# Antibody recognition of a bacterial DUF1902 domain

The target was a bacterial DUF1902 domain-containing protein, possibly represented here by a single domain. Its binding site combined a helical face, bearing both charged and hydrophobic side chains, with a short strand and neighboring loops.

Target sequence: MLSKDIRVEAFWDEEAQVWVASSDDVPGLITEADTMEHLMKKLKILIPELLQANGLLDEPGAVDIPIHLLGQWQEVIKTKSRNG

Starting antibody Fv: VH: EVQLQESGPSLVKPSQTLSLTCSVTGDSIRRGQGSWIRKFPGNKLEYMGYIFANGAALYHPSLKSRISITRDTSKNQHYLQLSSVTTEDTATYYCANEDFYYWGEGTLVTVSA VL: DIVLTQSPATLSVTPGDSVSLSCRASQSIDDLLHWYQQKSHESPRLLIKYASTLASGIPSRFSGSGSGTDFTLSINSVETEDFGMYFCQQEGQIPFTFGGGTKLEIK

This is the structural model for those sequences.
Amino acid sequence: MLSKDIRVEAFWDEEAQVWVASSDDVPGLITEADTMEHLMKKLKILIPELLQANGLLDEPGAVDIPIHLLGQWQEVIKTKSRNG
Amino acid sequence: EVQLQESGPSLVKPSQTLSLTCSVTGDSIRRGQGSWIRKFPGNKLEYMGYIFANGAALYHPSLKSRISITRDTSKNQHYLQLSSVTTEDTATYYCANEDFYYWGEGTLVTVSA
Amino acid sequence: DIVLTQSPATLSVTPGDSVSLSCRASQSIDDLLHWYQQKSHESPRLLIKYASTLASGIPSRFSGSGSGTDFTLSINSVETEDFGMYFCQQEGQIPFTFGGGTKLEIK
Repeated sequence: MLSKDIRVEAFWDEEAQVWVASSDDVPGLITEADTMEHLMKKLKILIPELLQANGLLDEPGAVDIPIHLLGQWQEVIKTKSRNG
Repeated sequence: EVQLQESGPSLVKPSQTLSLTCSVTGDSIRRGQGSWIRKFPGNKLEYMGYIFANGAALYHPSLKSRISITRDTSKNQHYLQLSSVTTEDTATYYCANEDFYYWGEGTLVTVSA
Repeated sequence: DIVLTQSPATLSVTPGDSVSLSCRASQSIDDLLHWYQQKSHESPRLLIKYASTLASGIPSRFSGSGSGTDFTLSINSVETEDFGMYFCQQEGQIPFTFGGGTKLEIK
């Protein structure tokens, strides 16, 4: 088990219609998926490999990797003016 | 959205290093990331490797000793180098984005004396 | 490495036939399997992502199903433009791998 949770932040890209994920804890990580479910599946594959490639993980499968995935959706709810 | 284009020599001699460039346009979200794939005669596809945005690379284990994938983010290009080539490296080489949704046109590289 | 076994290697059909192409993974890859079409002298073209999601611009006669180790690409009423090679590709484990392909040819 790594000593700290890996924090991954995801935001919804309205133009591209995908969730985009990145993490300060996993240098170089930026990836996308159409759903949060697929995003998590991709992250489970990519994070161990990228941590190893960055020298932050010695061997695949050497430790469990606790992860927090935080999604953010930002939108403006439009309301119409009412006659006074 | 994304357009990719391979470039480089079409003929390489055995024992030399094969060098290819992938030029990427249109994808502002995934700067400097991408993959290389090759297709052998007989229609067999092989994933060769991938480069992440920070320059870290993951390689197919069978190629790890002689492959290098690098990038120049200011040019939106990534590069493939494959050393000590033999005739078995003759293939069409493609670059693609991280998810293989977008592929370049491919470039045939023949390794021949 | 995860081995993807595609069957049949060649499928000869008449336009209008409906067909199914198989891809079997050597271990579970959940739904992290994608299907590509490659016609002669062209680059691979994504057809189906995540086993069952139709890619943008792909005709609805194409569909995909499966999860785990067994996956199927179906083409309802094959058209002349559909002849060519079909490959599956997995992203459930690095290194990512491709199947050996199924050639769909005119009978």

Residues are numbered sequentially along each chain, not by an antibody convention. All structures and outcomes were computed, and none was verified experimentally. Each variant was compared with the parent sequence, the best design up to that point.

## Heavy-chain N54V and light-chain D31W

N54V with D31W was predicted to render the binder far less potent. Heavy-chain Asn54 had hydrogen-bonded to the target's Pro27 backbone and Asn54, while light-chain Asp31 had engaged target His38 and Lys41. Neither hydrophobic replacement could reproduce those bonds, and no reliable pose emerged.

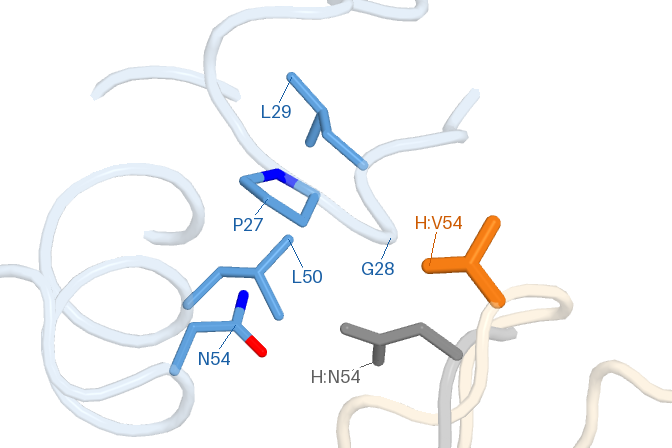
Heavy-chain N54V near target Pro27, Gly28 and Asn54, with the old side chain gray, the new one orange and target residues blue. Throughout, dashed lines are the polar contacts of just the one model drawn; the text goes by what most predictions agree on, which may be fewer bonds.

## Heavy-chain F52N and light-chain G92N

On a first assessment, F52N with G92N seemed to hurt predicted binding. Heavy-chain Phe52 had covered target Leu46 and Leu50, whereas light-chain Gly92 only grazed target Ile45. A small amide is probably a poor cover for two leucines, but the variant's placement was too uncertain to tell.

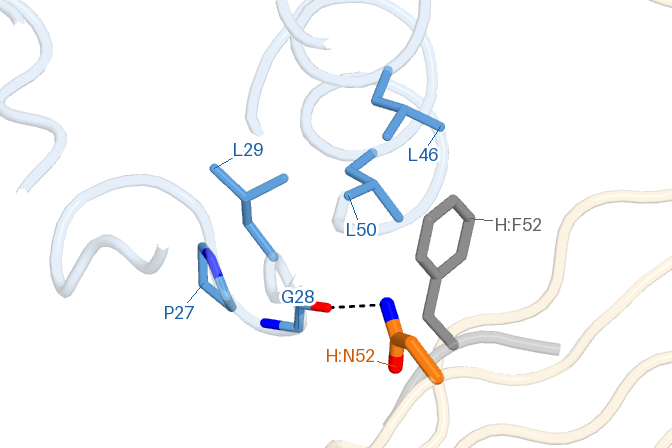
Heavy-chain F52N near target Leu46 and Leu50.

## Light-chain D30Y and D31T

D30Y with D31T was strongly unfavorable for predicted binding. Both aspartates had formed salt bridges with target Lys41, which neutral side chains cannot do. That loss may explain why no dependable complex was obtained.

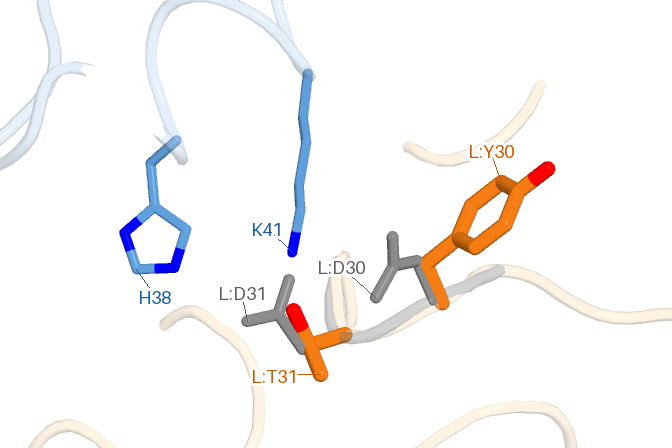
Light-chain D30Y and D31T near target His38 and Lys41, with the variant overlaid on the earlier pose.

## Heavy-chain N54H and light-chain D31L

N54H with D31L made the binder much less potent in the prediction, with no settled pose. Histidine can hydrogen-bond, though with different geometry from heavy-chain Asn54, and leucine offered target Lys41 no countercharge.

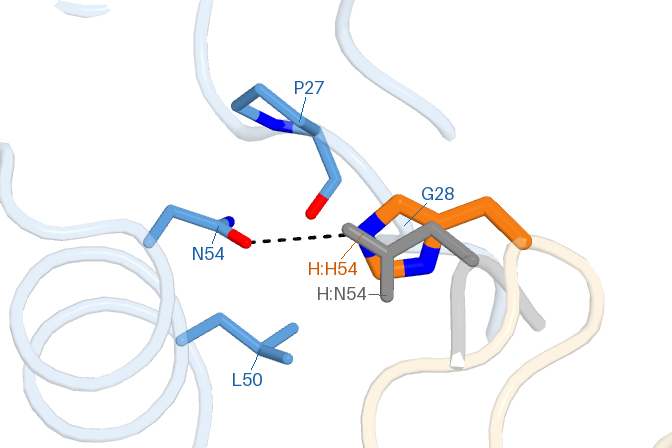
Heavy-chain N54H near target Pro27, Gly28 and Asn54.

## Heavy-chain N54R and L58F, light-chain F96Y

Together, N54R, L58F and F96Y appeared to hurt computed binding severely. All enlarged side chains: heavy-chain Asn54 beside target Gly28, heavy-chain Leu58 against target Glu49, and light-chain Phe96 near target Ile45. Without a trustworthy pose, the cause remained open.

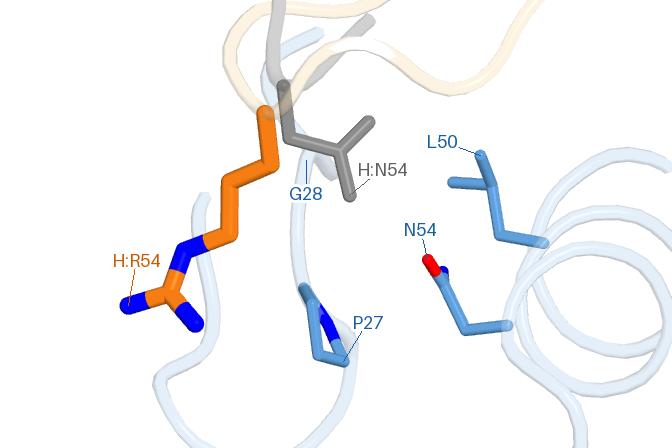
Heavy-chain N54R near target Pro27, Gly28 and Leu50.

## Heavy-chain R30E and L58H

R30E with L58H was about neutral for predicted binding. The charge reversal removed a salt bridge to target Glu32, and the histidine only brushed target Glu49. New contacts from heavy-chain Arg31 to target Ile30 and heavy-chain Ala53 to target Gly28 may have compensated.

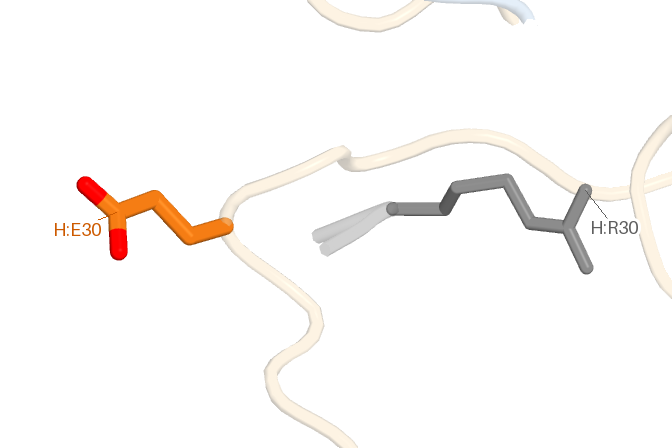
Heavy-chain R30E, with the old binder overlaid on the new pose and no target residue close enough to draw.

## Heavy-chain N54K and light-chain D30N

N54K with D30N was expected to render the binder far less potent. Lysine replaced the amide bonded to the target's Pro27 backbone, and light-chain position 30 lost the charge that paired with target Lys41. The resulting pose was too uncertain to separate these effects.

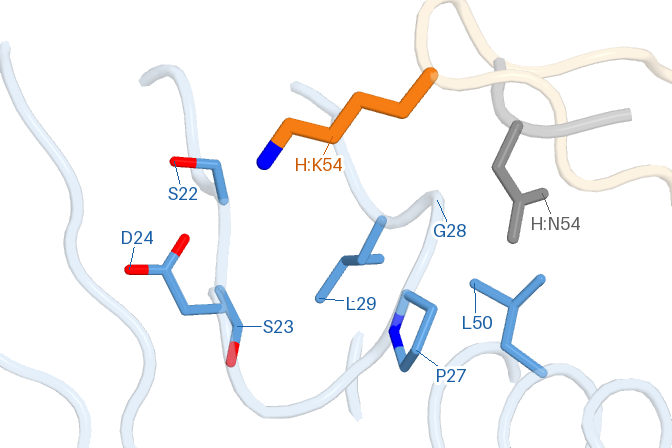
Heavy-chain N54K near target Pro27, Gly28 and Leu29.

## Heavy-chain Q33E and E98R

Q33E with E98R seemed to leave predicted binding essentially unchanged. Glutamate at position 33 could not donate a hydrogen bond to the target's Ile30 backbone as glutamine could. Arg98 bonded to that backbone instead, perhaps offsetting the loss of Glu98's interactions with target Thr31 and Lys42.

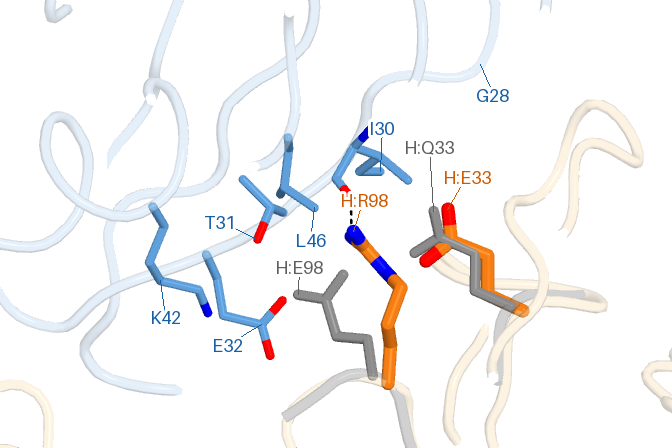
Heavy-chain Q33E and E98R near target Ile30, Thr31 and Lys42.

## Heavy-chain R30H and light-chain L32W

R30H with L32W was unfavorable for modelled binding. The histidine touched target Ile30 and exchanged the salt bridge to target Glu32 for a hydrogen bond. The tryptophan reached target Lys42 as well as Lys41. These contacts did not clearly explain the decline.

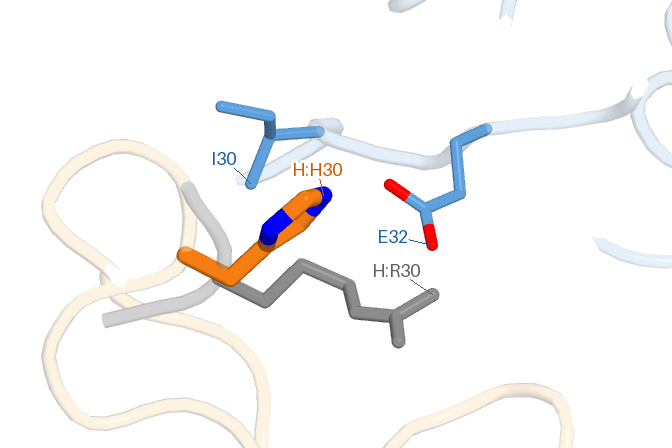
Heavy-chain R30H near target Ile30 and Glu32.

## Heavy-chain N54Y and D99T

N54Y with D99T left the binder neither more nor less potent by prediction. Tyr54 lay against target Pro27 and Gly28 without the former hydrogen bonds. Thr99 gave up a salt bridge to target Lys42 but hydrogen-bonded to target Glu32, where aspartate had faced a like charge. Gains and losses plausibly balanced.

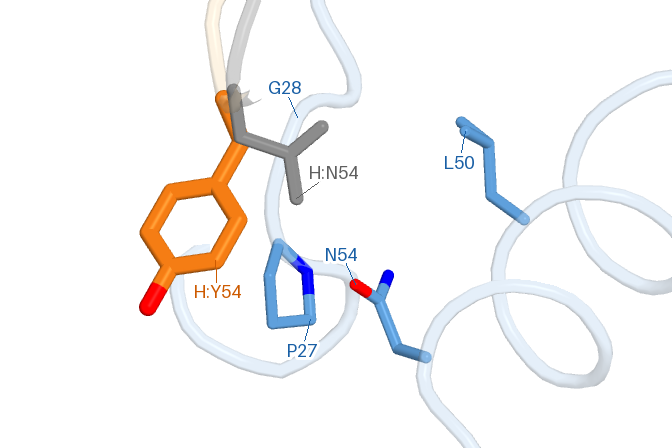
Heavy-chain N54Y near target Pro27 and Gly28.

## Heavy-chain Q33N and A56L

Q33N with A56L appeared to help predicted binding, and this variant became the parent sequence. The shorter amide retained the hydrogen bond to the target's Ile30 backbone. Leu56 rested against target Ala53, which alanine had scarcely reached, possibly burying more nonpolar surface. Heavy-chain Arg31 also gained a salt bridge to target Asp13, while heavy-chain Arg30 lost its own to target Glu32.

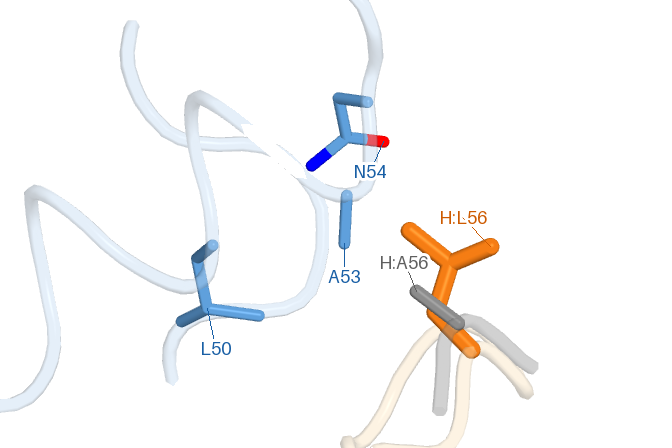
Heavy-chain A56L near target Leu50, Ala53 and Asn54.

## Heavy-chain N54W and light-chain I94R

N54W with I94R was highly unfavorable for computed binding, leaving the complex poorly defined. Heavy-chain Asn54 had rested on target Gly28, and light-chain Ile94 against target Ile45 and Glu49. Arginine might pair with the glutamate, but would be a less natural neighbor for the isoleucine.

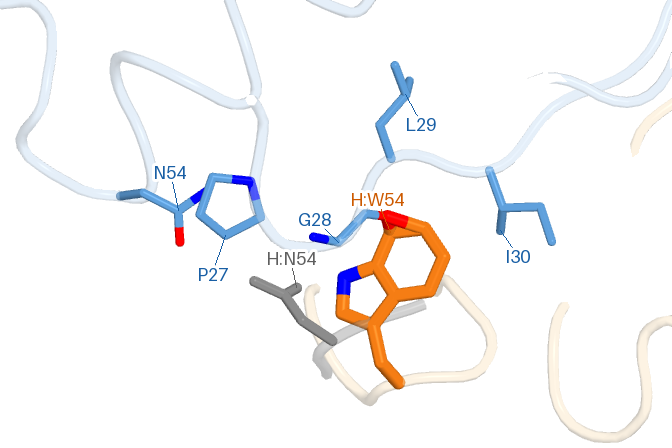
Heavy-chain N54W near target Pro27, Gly28 and Ile30.

## Heavy-chain G32L and N54R, light-chain Y50N

G32L, N54R and Y50N together were predicted to render the binder less potent. Heavy-chain Leu32, like glycine, made no persistent target contact, and heavy-chain Arg54 still met target Gly28. Light-chain Asn50 hydrogen-bonded to target His38 but lost tyrosine's contact with target Asp34, suggesting that the broader ring had been useful.

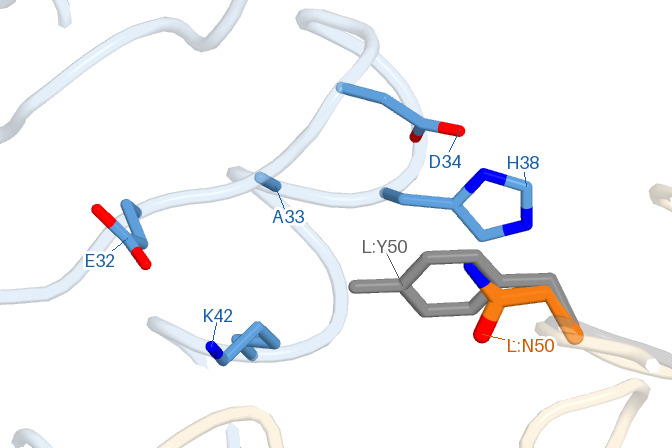
Light-chain Y50N near target Asp34 and His38.

## Heavy-chain G32L and light-chain L32Y

G32L with L32Y seemed to help modelled binding and was carried forward. Heavy-chain Leu32 again lacked lasting target contact. Light-chain Tyr32 kept leucine's contact with target Lys41, hydrogen-bonded to its backbone and reached target Ile45, making it the likelier contributor, although it was not tested alone. Light-chain Lys49 gained a salt bridge to target Asp34, while light-chain Asp30 lost its pairing with target Lys41.

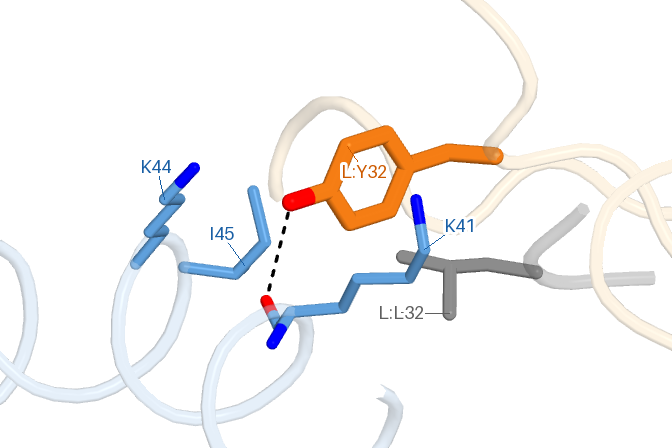
Light-chain L32Y near target Lys41 and Ile45.

## Heavy-chain Y50W, light-chain T53Y and E91W

The combination of Y50W, T53Y and E91W was favorable for predicted binding and became the parent sequence. All three positions had only skimmed the target. Now heavy-chain Trp50 met target Leu46, light-chain Tyr53 lay against target His38, and light-chain Trp91 spanned target Lys42, Ile45 and Leu46. The larger rings probably filled space along the helix, though their individual contributions were unresolved.

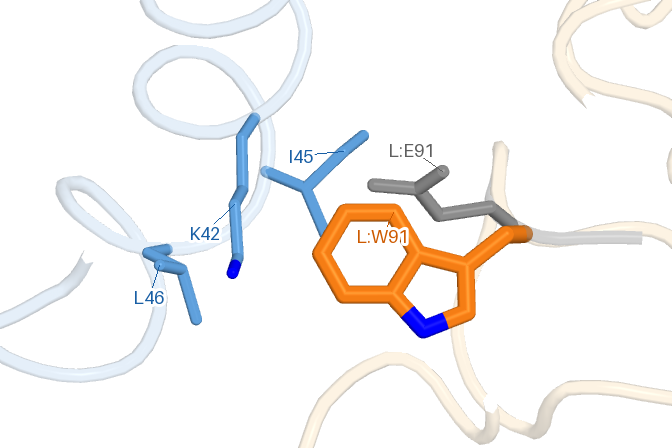
Light-chain E91W near target Lys42, Ile45 and Leu46.

## Light-chain D31Y, Y32Q and W91F

D31Y, Y32Q and W91F together made the binder far less potent in the prediction. Tyr31 hydrogen-bonded to target Glu37 but surrendered the salt bridge to target Lys41, which light-chain Asp30 took up. Gln32 lost the backbone hydrogen bond and the contact with target Ile45, and Phe91 only grazed that isoleucine. Thinner coverage of the helix probably outweighed the gains.

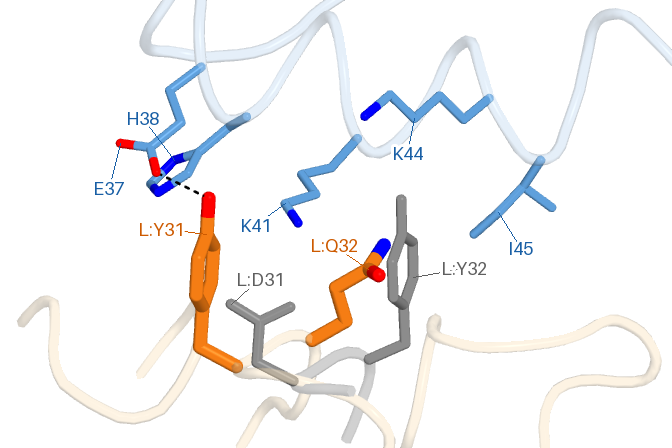
Light-chain D31Y and Y32Q near target Glu37, Lys41 and Ile45.

## Heavy-chain N54D and light-chain Y50K

N54D with Y50K appeared to hurt predicted binding badly, and no credible pose remained. Aspartate introduced charge beside target Gly28. Lysine replaced a ring lying against target His38 and Lys41, where a positive charge might be repelled.

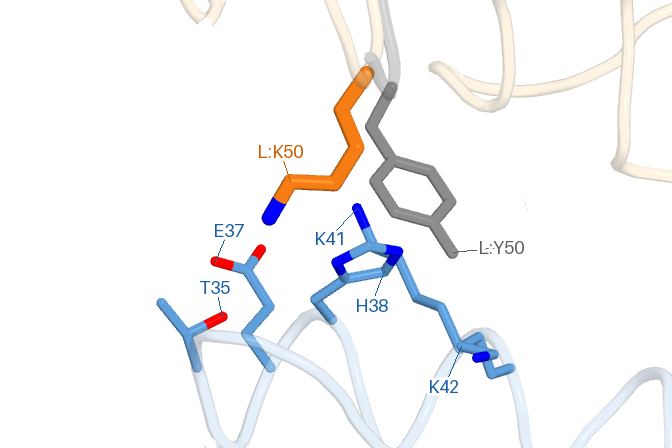
Light-chain Y50K near target His38, Lys41 and Lys42.

## What the target wants from a binder

The best design carried heavy-chain G32L, Q33N, Y50W and A56L with light-chain L32Y, T53Y and E91W. It was predicted to bind far better than the starting antibody, with moderate confidence in its interface.

Final sequence: VH: EVQLQESGPSLVKPSQTLSLTCSVTGDSIRRLNGSWIRKFPGNKLEYMGWIFANGLALYHPSLKSRISITRDTSKNQHYLQLSSVTTEDTATYYCANEDFYYWGEGTLVTVSA VL: DIVLTQSPATLSVTPGDSVSLSCRASQSIDDYLHWYQQKSHESPRLLIKYASYLASGIPSRFSGSGSGTDFTLSINSVETEDFGMYFCQQWGQIPFTFGGGTKLEIK

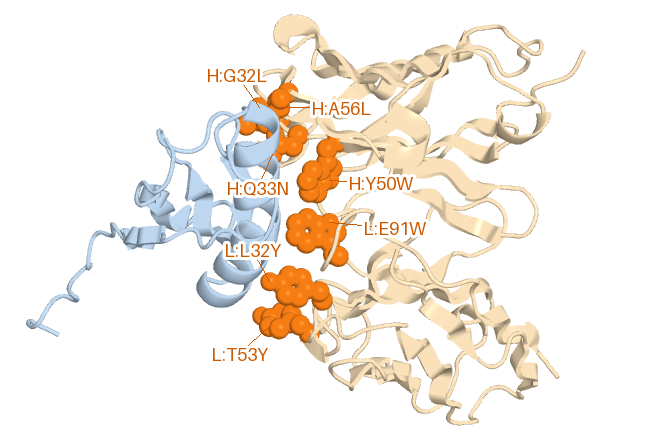
The final complex, with the target pale blue, the binder pale orange and substituted side chains as orange spheres.

The predictions favored broad aromatic coverage of the helix. Light-chain Tyr32 and Trp91 and heavy-chain Trp50 and Phe52 together covered target Lys41, Lys42, Ile45, Leu46 and Leu50, while light-chain Tyr50 and Tyr53 met target His38. Aliphatic side chains suited the margin, with heavy-chain Leu56 against target Ala53 and light-chain Ile94 against target Glu49.

Polar partners completed the modelled interface. Heavy-chain Asn33 supplied an amide for the target's Ile30 backbone, and light-chain Asp31 a carboxylate for target Lys41. Heavy-chain Glu98 and Asp99 paired with target Lys42, although each was replaced in a variant with little predicted change.

The predictions argued against removing light-chain Asp31 or shrinking the aromatics that covered the helix. Heavy-chain Asn54 was also safest retained, since only the variant bearing tyrosine there held level. Because every variant combined substitutions, these preferences remained inferences about individual positions.